The target is a PIN domain-containing protein from bacteria.

Target sequence: MKYLLDTNVYVGAFRSEQKKAQFRQTFFPLLPATHLSSVVAYELYVNAQDSRSRSLAQEFIRPMERSGRVIAPTFDDWVEASDIVAAVEQKDRGWRSKLPALLNDILIALCARRIGATLLTYNKNDFQLIQRHKDFSLRVLVG

Starting design, a nanobody numbered sequentially along its chain: EVQLVESGGGVVQPGGSLRLSCVASRINGRVDVMAWYRQTPGNQRDWLATITSEGSTEYADSVKGRFTVSRDNAKNTVYLQMNSLRPEDTALYYCRDGLDGYWGQGTLVTVSS

Every structure and every effect on binding described here was computed by a structure prediction model that scored the interface; nothing was measured.

## Step 1: E54D/E58F

Both changes fell in CDR2 of the starting nanobody, which served as the first working design. Glu54 hydrogen-bonded to the backbone of the target's Met1. Glu58 formed a salt bridge with the target's Arg24 and also lay against Phe28 and Pro29. E54D kept the acid but shortened it; E58F replaced an acid with an aromatic ring.

The pair ranked far worse, so the working design stayed as it was. Asp54 kept the bond to Met1 and gained contact with its side chain, while the binder shifted on the target and Phe58 met only Pro32. The lost charge pairing with Arg24 probably cost more than that single contact returned, though the two changes were not separated.

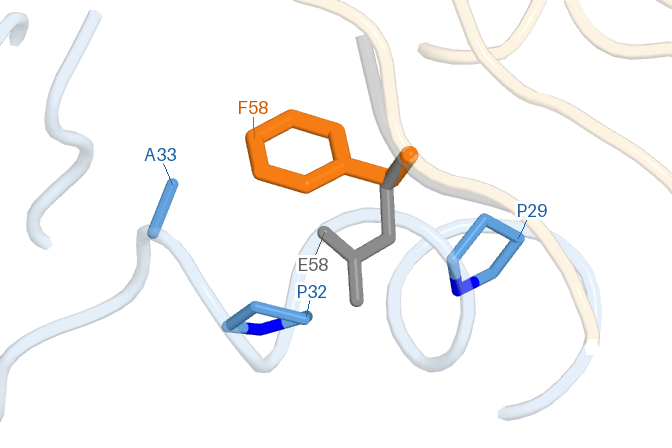
Close-up of E58F, with the old side chain in gray, the new one in orange and the target's Pro29, Pro32 and Ala33 in blue. Here and below, any dashes link polar atoms that lie close in one sampled model; a bond that most other predictions lack is treated as absent in the text.

## Step 2: R26T/D100N

Arg26, in CDR1, sat close to the target's Arg139, a pairing of like charges. Asp100, in CDR3, formed a salt bridge with that same arginine. R26T removed the binder's positive charge, and D100N turned the acid into its neutral, similarly sized amide.

This pair ranked about the same as the working design, which was kept. Thr26 had no lasting contact with the target, and Asn100 made only marginal contact with Arg139 and Val142. Relief from the like-charge clash may have offset the lost salt bridge, but only the net effect was seen.

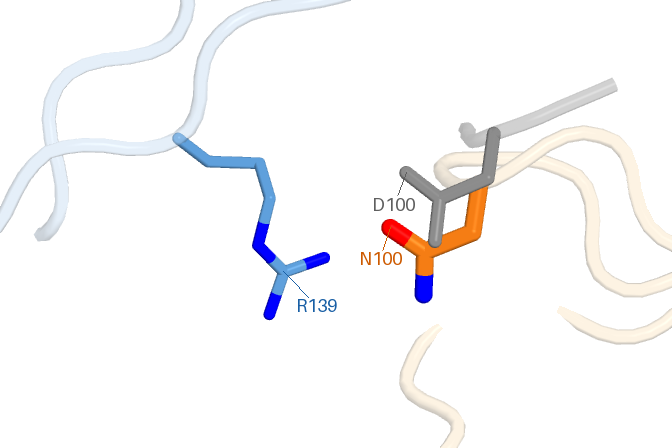
Close-up of D100N beside the target's Arg139.

## Step 3: R26Q/E54W

Position 26 changed again, this time to glutamine, which is polar but uncharged. The second change replaced Glu54, with its hydrogen bond to the Met1 backbone, by tryptophan, the largest aromatic side chain.

The double change ranked worse and was dropped. Gln26 found no stable partner. Trp54 gave up the hydrogen bond and lay against the target's Tyr3, Leu30 and Ala33. Meanwhile the binder's Thr52 lost its contact with Leu30, and Glu58 lost Phe28. The new aromatic surface probably did not make up for the polar bond and the neighboring contacts it displaced.

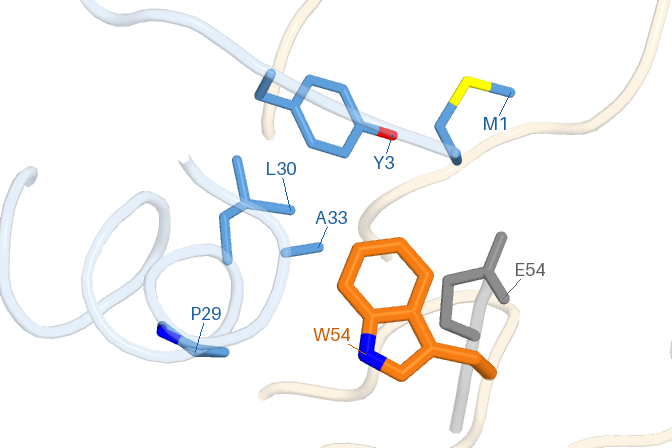
Close-up of E54W, with the target's Met1, Tyr3, Pro29, Leu30 and Ala33.

## Step 4: V33W/E58Q

Val33, in CDR1, rested against the target's Leu30. V33W put a much bulkier side chain there. E58Q kept roughly the size of Glu58 but removed the charge that paired with Arg24.

The result ranked far worse, and the working design did not change. The model could not place this variant with confidence, so there are no new contacts to read. Tryptophan may be too large for a spot that valine filled, and the missing charge may also have hurt; the step cannot tell these apart.

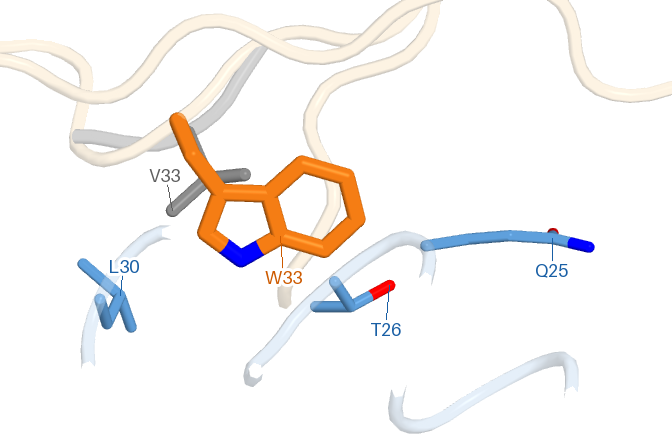
Close-up of V33W laid onto the earlier design's pose, with the target's Gln25, Thr26 and Leu30.

## Step 5: E54D/E58Y

E54D returned, again shortening the acid that bonded to the Met1 backbone. Its partner, E58Y, replaced the acid facing Arg24 with tyrosine, an aromatic ring carrying a hydroxyl group.

Against the working design, the pair ranked worse and was not kept. The binder shifted; Asp54 held Met1 as before, and Tyr58 settled on the target's Pro32 and Ala33. Val33 lost its contact with Leu30, while Thr52 gained one with Tyr3. As with phenylalanine in step 1, the ring gained nonpolar neighbors but lost the charge pairing with Arg24, which probably weighed against it.

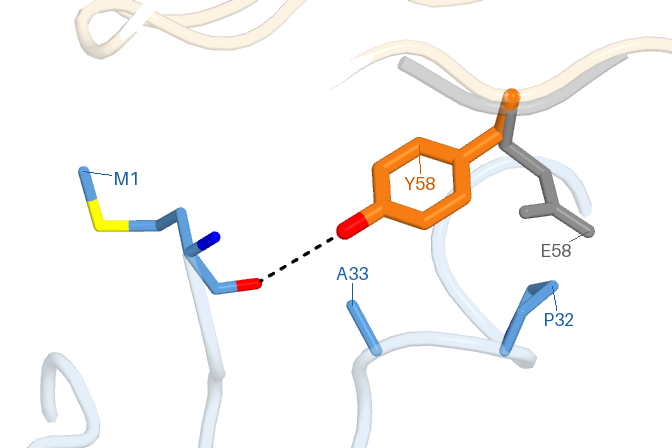
Close-up of E58Y, the old binder laid onto the new pose, with the target's Met1, Pro32 and Ala33.

## Step 6: E58F/G98L

E58F was tried again, now without E54D. It came with G98L in CDR3, where Gly98, having no side chain, made only glancing contact with the target's Thr26. Leucine added a mid-sized nonpolar group.

This combination ranked better and became the working design, carrying Phe58 and Leu98 forward. The binder shifted, Phe58 lay on Pro32 and Ala33, and Leu98 covered Thr26, Pro29 and Leu30. The binder's framework Trp47 moved from Arg24 and Gln25 to Phe28 and Pro29. The added nonpolar contact plausibly paid for the lost salt bridge with Arg24, but the pair has to share the credit.

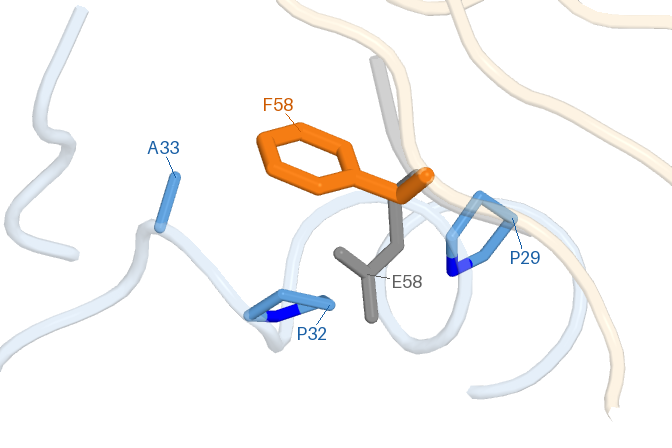
Close-up of E58F, the old binder laid onto the new pose, with the target's Pro29, Pro32 and Ala33.

## Step 7: V33F/T52L

In the new working design, Val33 still touched Leu30, and Thr52, in CDR2, touched Met1. V33F introduced a large aromatic ring, and T52L exchanged a small polar side chain for a larger nonpolar one.

The pair ranked far worse, leaving the working design in place. The model put the binder in a different pose altogether: Phe33 contacted the target's Leu31, Phe60 and Pro63, and Leu52 contacted Glu59 and Phe60. The extra bulk may have been incompatible with the original arrangement, though which change was responsible is unknown.

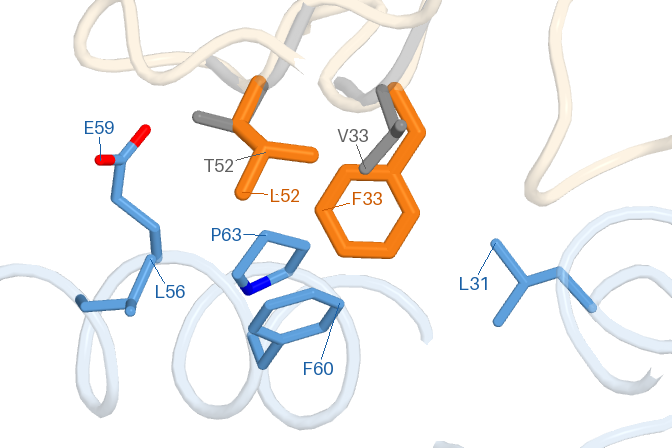
Close-up of V33F/T52L, the old binder laid onto the new pose, with the target's Leu31, Leu56, Glu59, Phe60 and Pro63.

## Step 8: D32P/F58W

Asp32, in CDR1, formed a salt bridge with the target's Arg139. D32P replaced it with an uncharged, rigid residue. F58W enlarged the ring that rested on Pro32 and Ala33.

The outcome ranked far worse, and neither change was kept. Pro32 of the binder had no stable contact. Trp58 kept both of its neighbors on the target and added a hydrogen bond to the backbone of Pro29. Elsewhere, Thr52 lost Met1, and Leu99 lost Leu120 and Leu141. Since position 58 kept its contacts, the loss of the negative charge opposite Arg139 is the likelier cause.

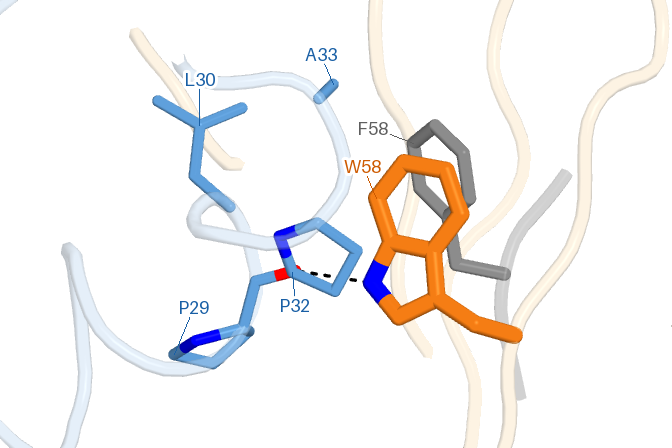
Close-up of F58W, with the target's Pro29, Leu30, Pro32 and Ala33.

## Step 9: S53G/F58Y

Ser53, in CDR2, had no stable contact with the target, and S53G removed its side chain. F58Y added a hydroxyl group to the ring lying on Pro32 and Ala33.

The variant ranked worse, so Ser53 and Phe58 stayed. Gly53 also touched nothing consistently, and Tyr58 met the same two target residues as Phe58. The listed contacts therefore do not explain the drop. A polar group beside proline and alanine may be less welcome than a plain ring, but that is only a guess.

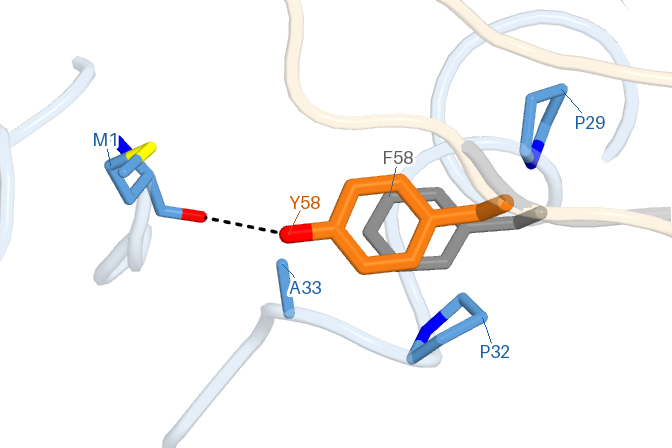
Close-up of F58Y, with the target's Met1, Pro29, Pro32 and Ala33.

## Step 10: S53R/R96P

S53R placed a long, positively charged side chain at the position that had no stable contact. R96P affected CDR3, where Arg96 hydrogen-bonded to the Gln25 backbone and to Thr26, and also lay against Thr26.

This pair ranked far worse and was set aside. Arg53 made no lasting contact, and Pro96 lost everything Arg96 had held. The binder's Tyr37 gained contact with Pro29, which was evidently not enough. The likely reason is the loss of arginine's hydrogen bonds, which a proline side chain cannot replace.

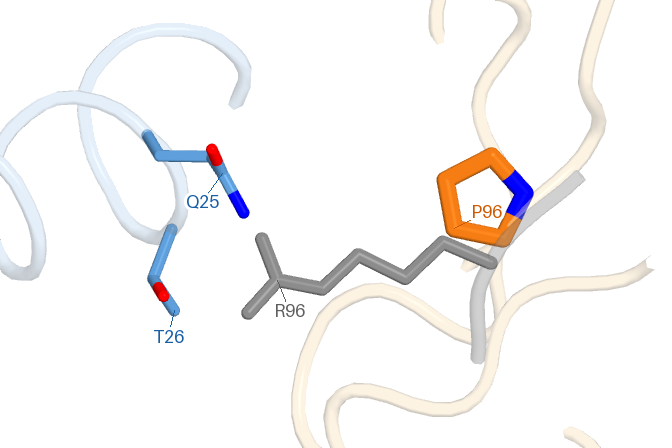
Close-up of R96P, with the target's Gln25 and Thr26.

## Step 11: S53A/D100Y

S53A trimmed the same serine to a small nonpolar residue. D100Y replaced the acid that formed a salt bridge with Arg139 by a large aromatic side chain.

The double change ranked far worse, and the working design held. The model found no placement it could trust, so any contacts would be unreliable. Tyrosine brings more bulk and no negative charge; asparagine, closer to aspartate in size, had left the ranking about level in step 2, albeit in an earlier design and with a different partner. Size may therefore matter here as well as charge.

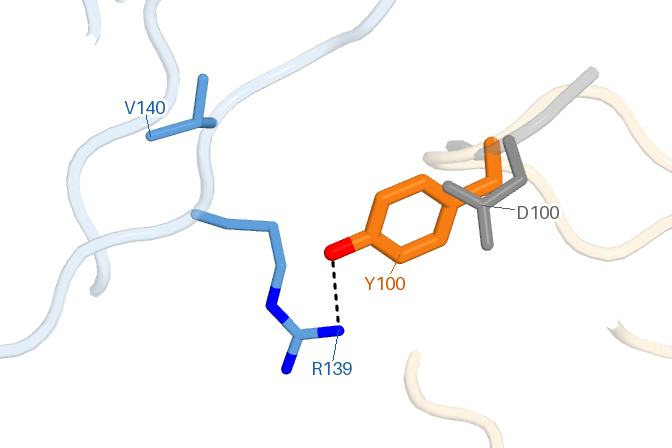
Close-up of D100Y, with the target's Arg139 and Val140.

## Step 12: S53R/L99Y

S53R appeared again, this time with L99Y in CDR3. Leu99 lay against the target's Leu120, Arg139 and Leu141, and tyrosine would put a larger, partly polar ring among them.

The pair ranked far worse and was not carried forward. Once more the predicted placement was too uncertain to interpret. Tyrosine's size or its hydroxyl group may suit this largely nonpolar contact poorly, but S53R was present too, so the inference is tentative.

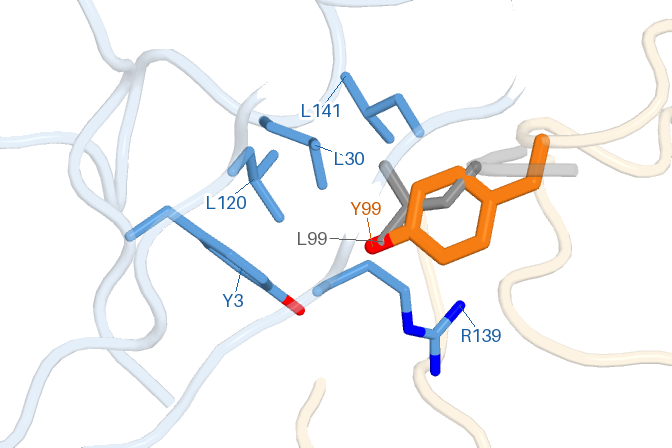
Close-up of L99Y, with the target's Tyr3, Leu30, Leu120, Arg139 and Leu141.

## Step 13: F58A/L99F

F58A cut the ring on Pro32 and Ala33 back to a single methyl group. L99F replaced the leucine near Leu120, Arg139 and Leu141 with a larger, wholly nonpolar aromatic.

Together they ranked far worse, and both were dropped. Phe99 actually widened its reach, touching Tyr3, Leu30, Leu120, Arg139 and Leu141, and its backbone bonded to that of Val142. Ala58 had only slight contact with Pro29, and the binder shifted. Losing the nonpolar surface at position 58 is the likelier cause, since position 99 gained contacts.

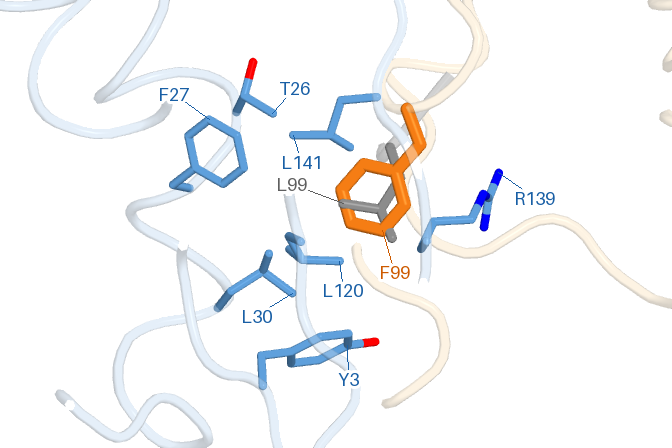
Close-up of L99F, with the target's Tyr3, Thr26, Phe27, Leu30, Leu120, Arg139 and Leu141.

## Step 14: L98W/L99I

Two neighboring CDR3 leucines changed together. Leu98 covered Thr26, Pro29 and Leu30, and L98W made it much larger. Leu99 touched Leu120, Arg139 and Leu141, and L99I kept its size and nonpolar character while moving the branch point.

The result ranked far worse, with the working design unchanged. The model did not settle on a dependable pose. Tryptophan's bulk is the more obvious suspect, because isoleucine is so similar to leucine, but the contacts cannot confirm it.

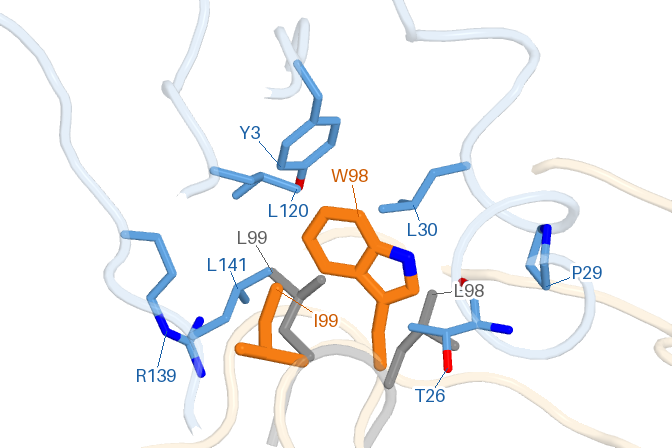
Close-up of L98W/L99I laid onto the earlier design's pose, with the target's Tyr3, Thr26, Pro29, Leu30, Leu120, Arg139 and Leu141.

## Step 15: D32E/V33F

D32E kept the negative charge that paired with Arg139 but lengthened the side chain. Next to it, V33F again put an aromatic ring where valine touched Leu30.

This variant ranked far worse and was rejected. Its pose was not predicted with confidence, so the fate of the salt bridge is unknown. Because the charge at position 32 was preserved, added size at one or both positions is a reasonable suspicion, no more.

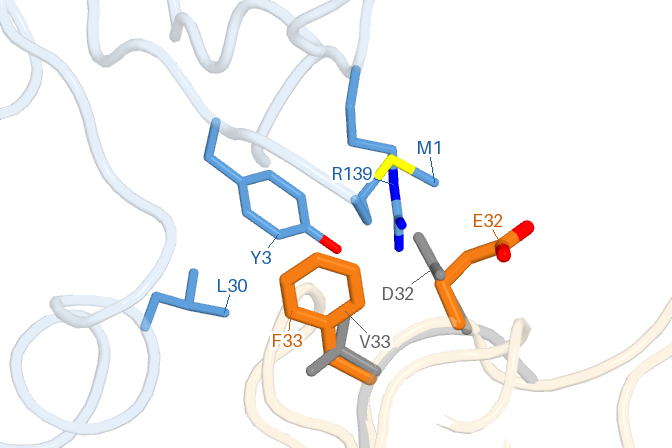
Close-up of V33F/D32E laid onto the earlier design's pose, with the target's Met1, Tyr3, Leu30 and Arg139.

## Step 16: V33F/L98N

V33F came back with a new partner. L98N replaced the leucine covering Thr26, Pro29 and Leu30 with a polar amide.

The pair ranked far worse, and Val33 and Leu98 remained. No reliable arrangement emerged from the model. An amide offers less nonpolar surface to proline and leucine, which may have hurt, while the larger ring at position 33 is an equally open explanation.

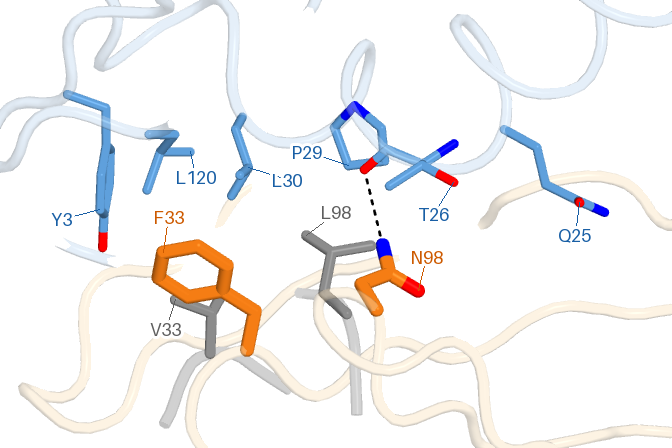
Close-up of L98N/V33F, with the target's Tyr3, Gln25, Thr26, Pro29, Leu30 and Leu120.

## Step 17: V33F/T52I

V33F was now joined by T52I, which exchanged the threonine touching Met1 for a nonpolar side chain, branched like threonine but larger.

The combination ranked far worse and was discarded. The predicted pose was again too unsure to show what either residue did. Added bulk could be the problem, as in step 7, but neither step tested position 33 or position 52 alone.

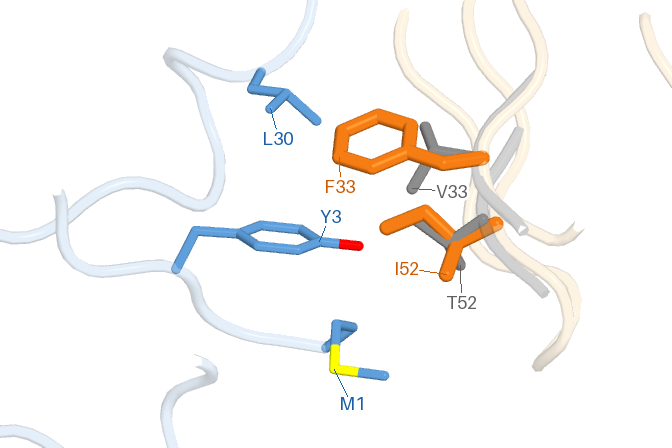
Close-up of V33F/T52I laid onto the earlier design's pose, with the target's Met1, Tyr3 and Leu30.

## Step 18: V31I/E54D

Val31, in CDR1, had no stable contact with the target, and V31I enlarged it slightly. E54D shortened the acid that hydrogen-bonded to the Met1 backbone and touched that residue's side chain.

The pair ranked better and became the working design, now carrying Ile31 and Asp54 alongside Phe58 and Leu98. Ile31 still had no lasting contact, and Asp54 kept both of Glu54's interactions with Met1. The contacts do not explain the gain, and the two changes were not tested separately.

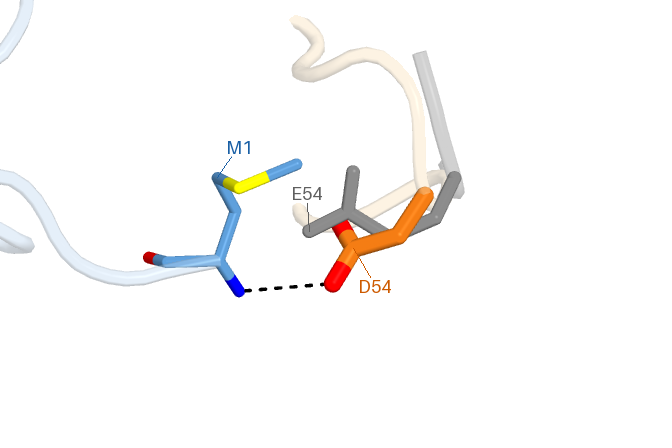
Close-up of E54D beside the target's Met1.

## The final design

The best design overall was the one from step 18. It differs from the start by V31I, E54D, E58F and G98L, and it ranked far better than the start, with a confidently predicted interface.

Final design: EVQLVESGGGVVQPGGSLRLSCVASRINGRIDVMAWYRQTPGNQRDWLATITSDGSTFYADSVKGRFTVSRDNAKNTVYLQMNSLRPEDTALYYCRDLLDGYWGQGTLVTVSS

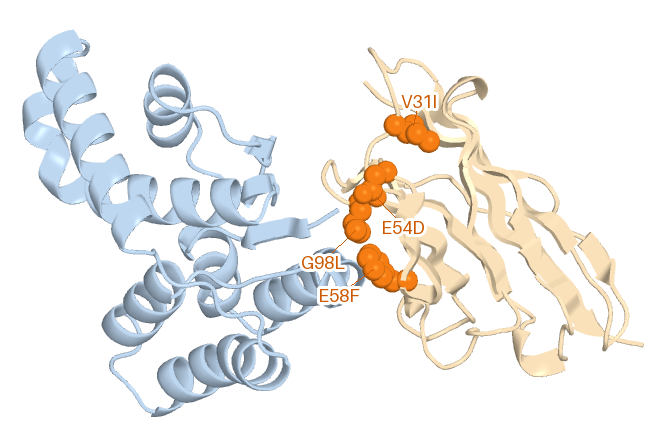
The whole final complex, with the target in pale blue, the binder in pale orange, and the side chains that differ from the start shown as orange spheres.

## What this target wants from a binder

The predictions favor nonpolar side chains over the patch formed by the target's Thr26, Pro29, Leu30, Pro32 and Ala33. Leucine at position 98 and phenylalanine at 58 serve it in the final design. Phe58 ranked better only alongside Leu98; with E54D in the starting design, it ranked far worse. Tyrosine, tryptophan and alanine at 58 all appeared in losing pairs, as did tryptophan and asparagine at 98.

Leucine at 99 suits the area around Leu120, Arg139 and Leu141. Tyrosine, phenylalanine and isoleucine all fared far worse there, though always with a second change. Valine at 33 is best left small: every phenylalanine or tryptophan variant ranked far worse, again never alone. Threonine at 52 also seems worth keeping, but its larger replacements were tested only beside V33F.

The polar contacts need matching partners. Arg139 favors acids, supplied by Asp32 and Asp100, although D100N with R26T ranked about level in the starting design. An acid at 54 suits the Met1 backbone, and Arg96 suits Gln25 and Thr26. The main things to avoid are extra bulk at position 33 and the loss of these polar partners without something to replace them.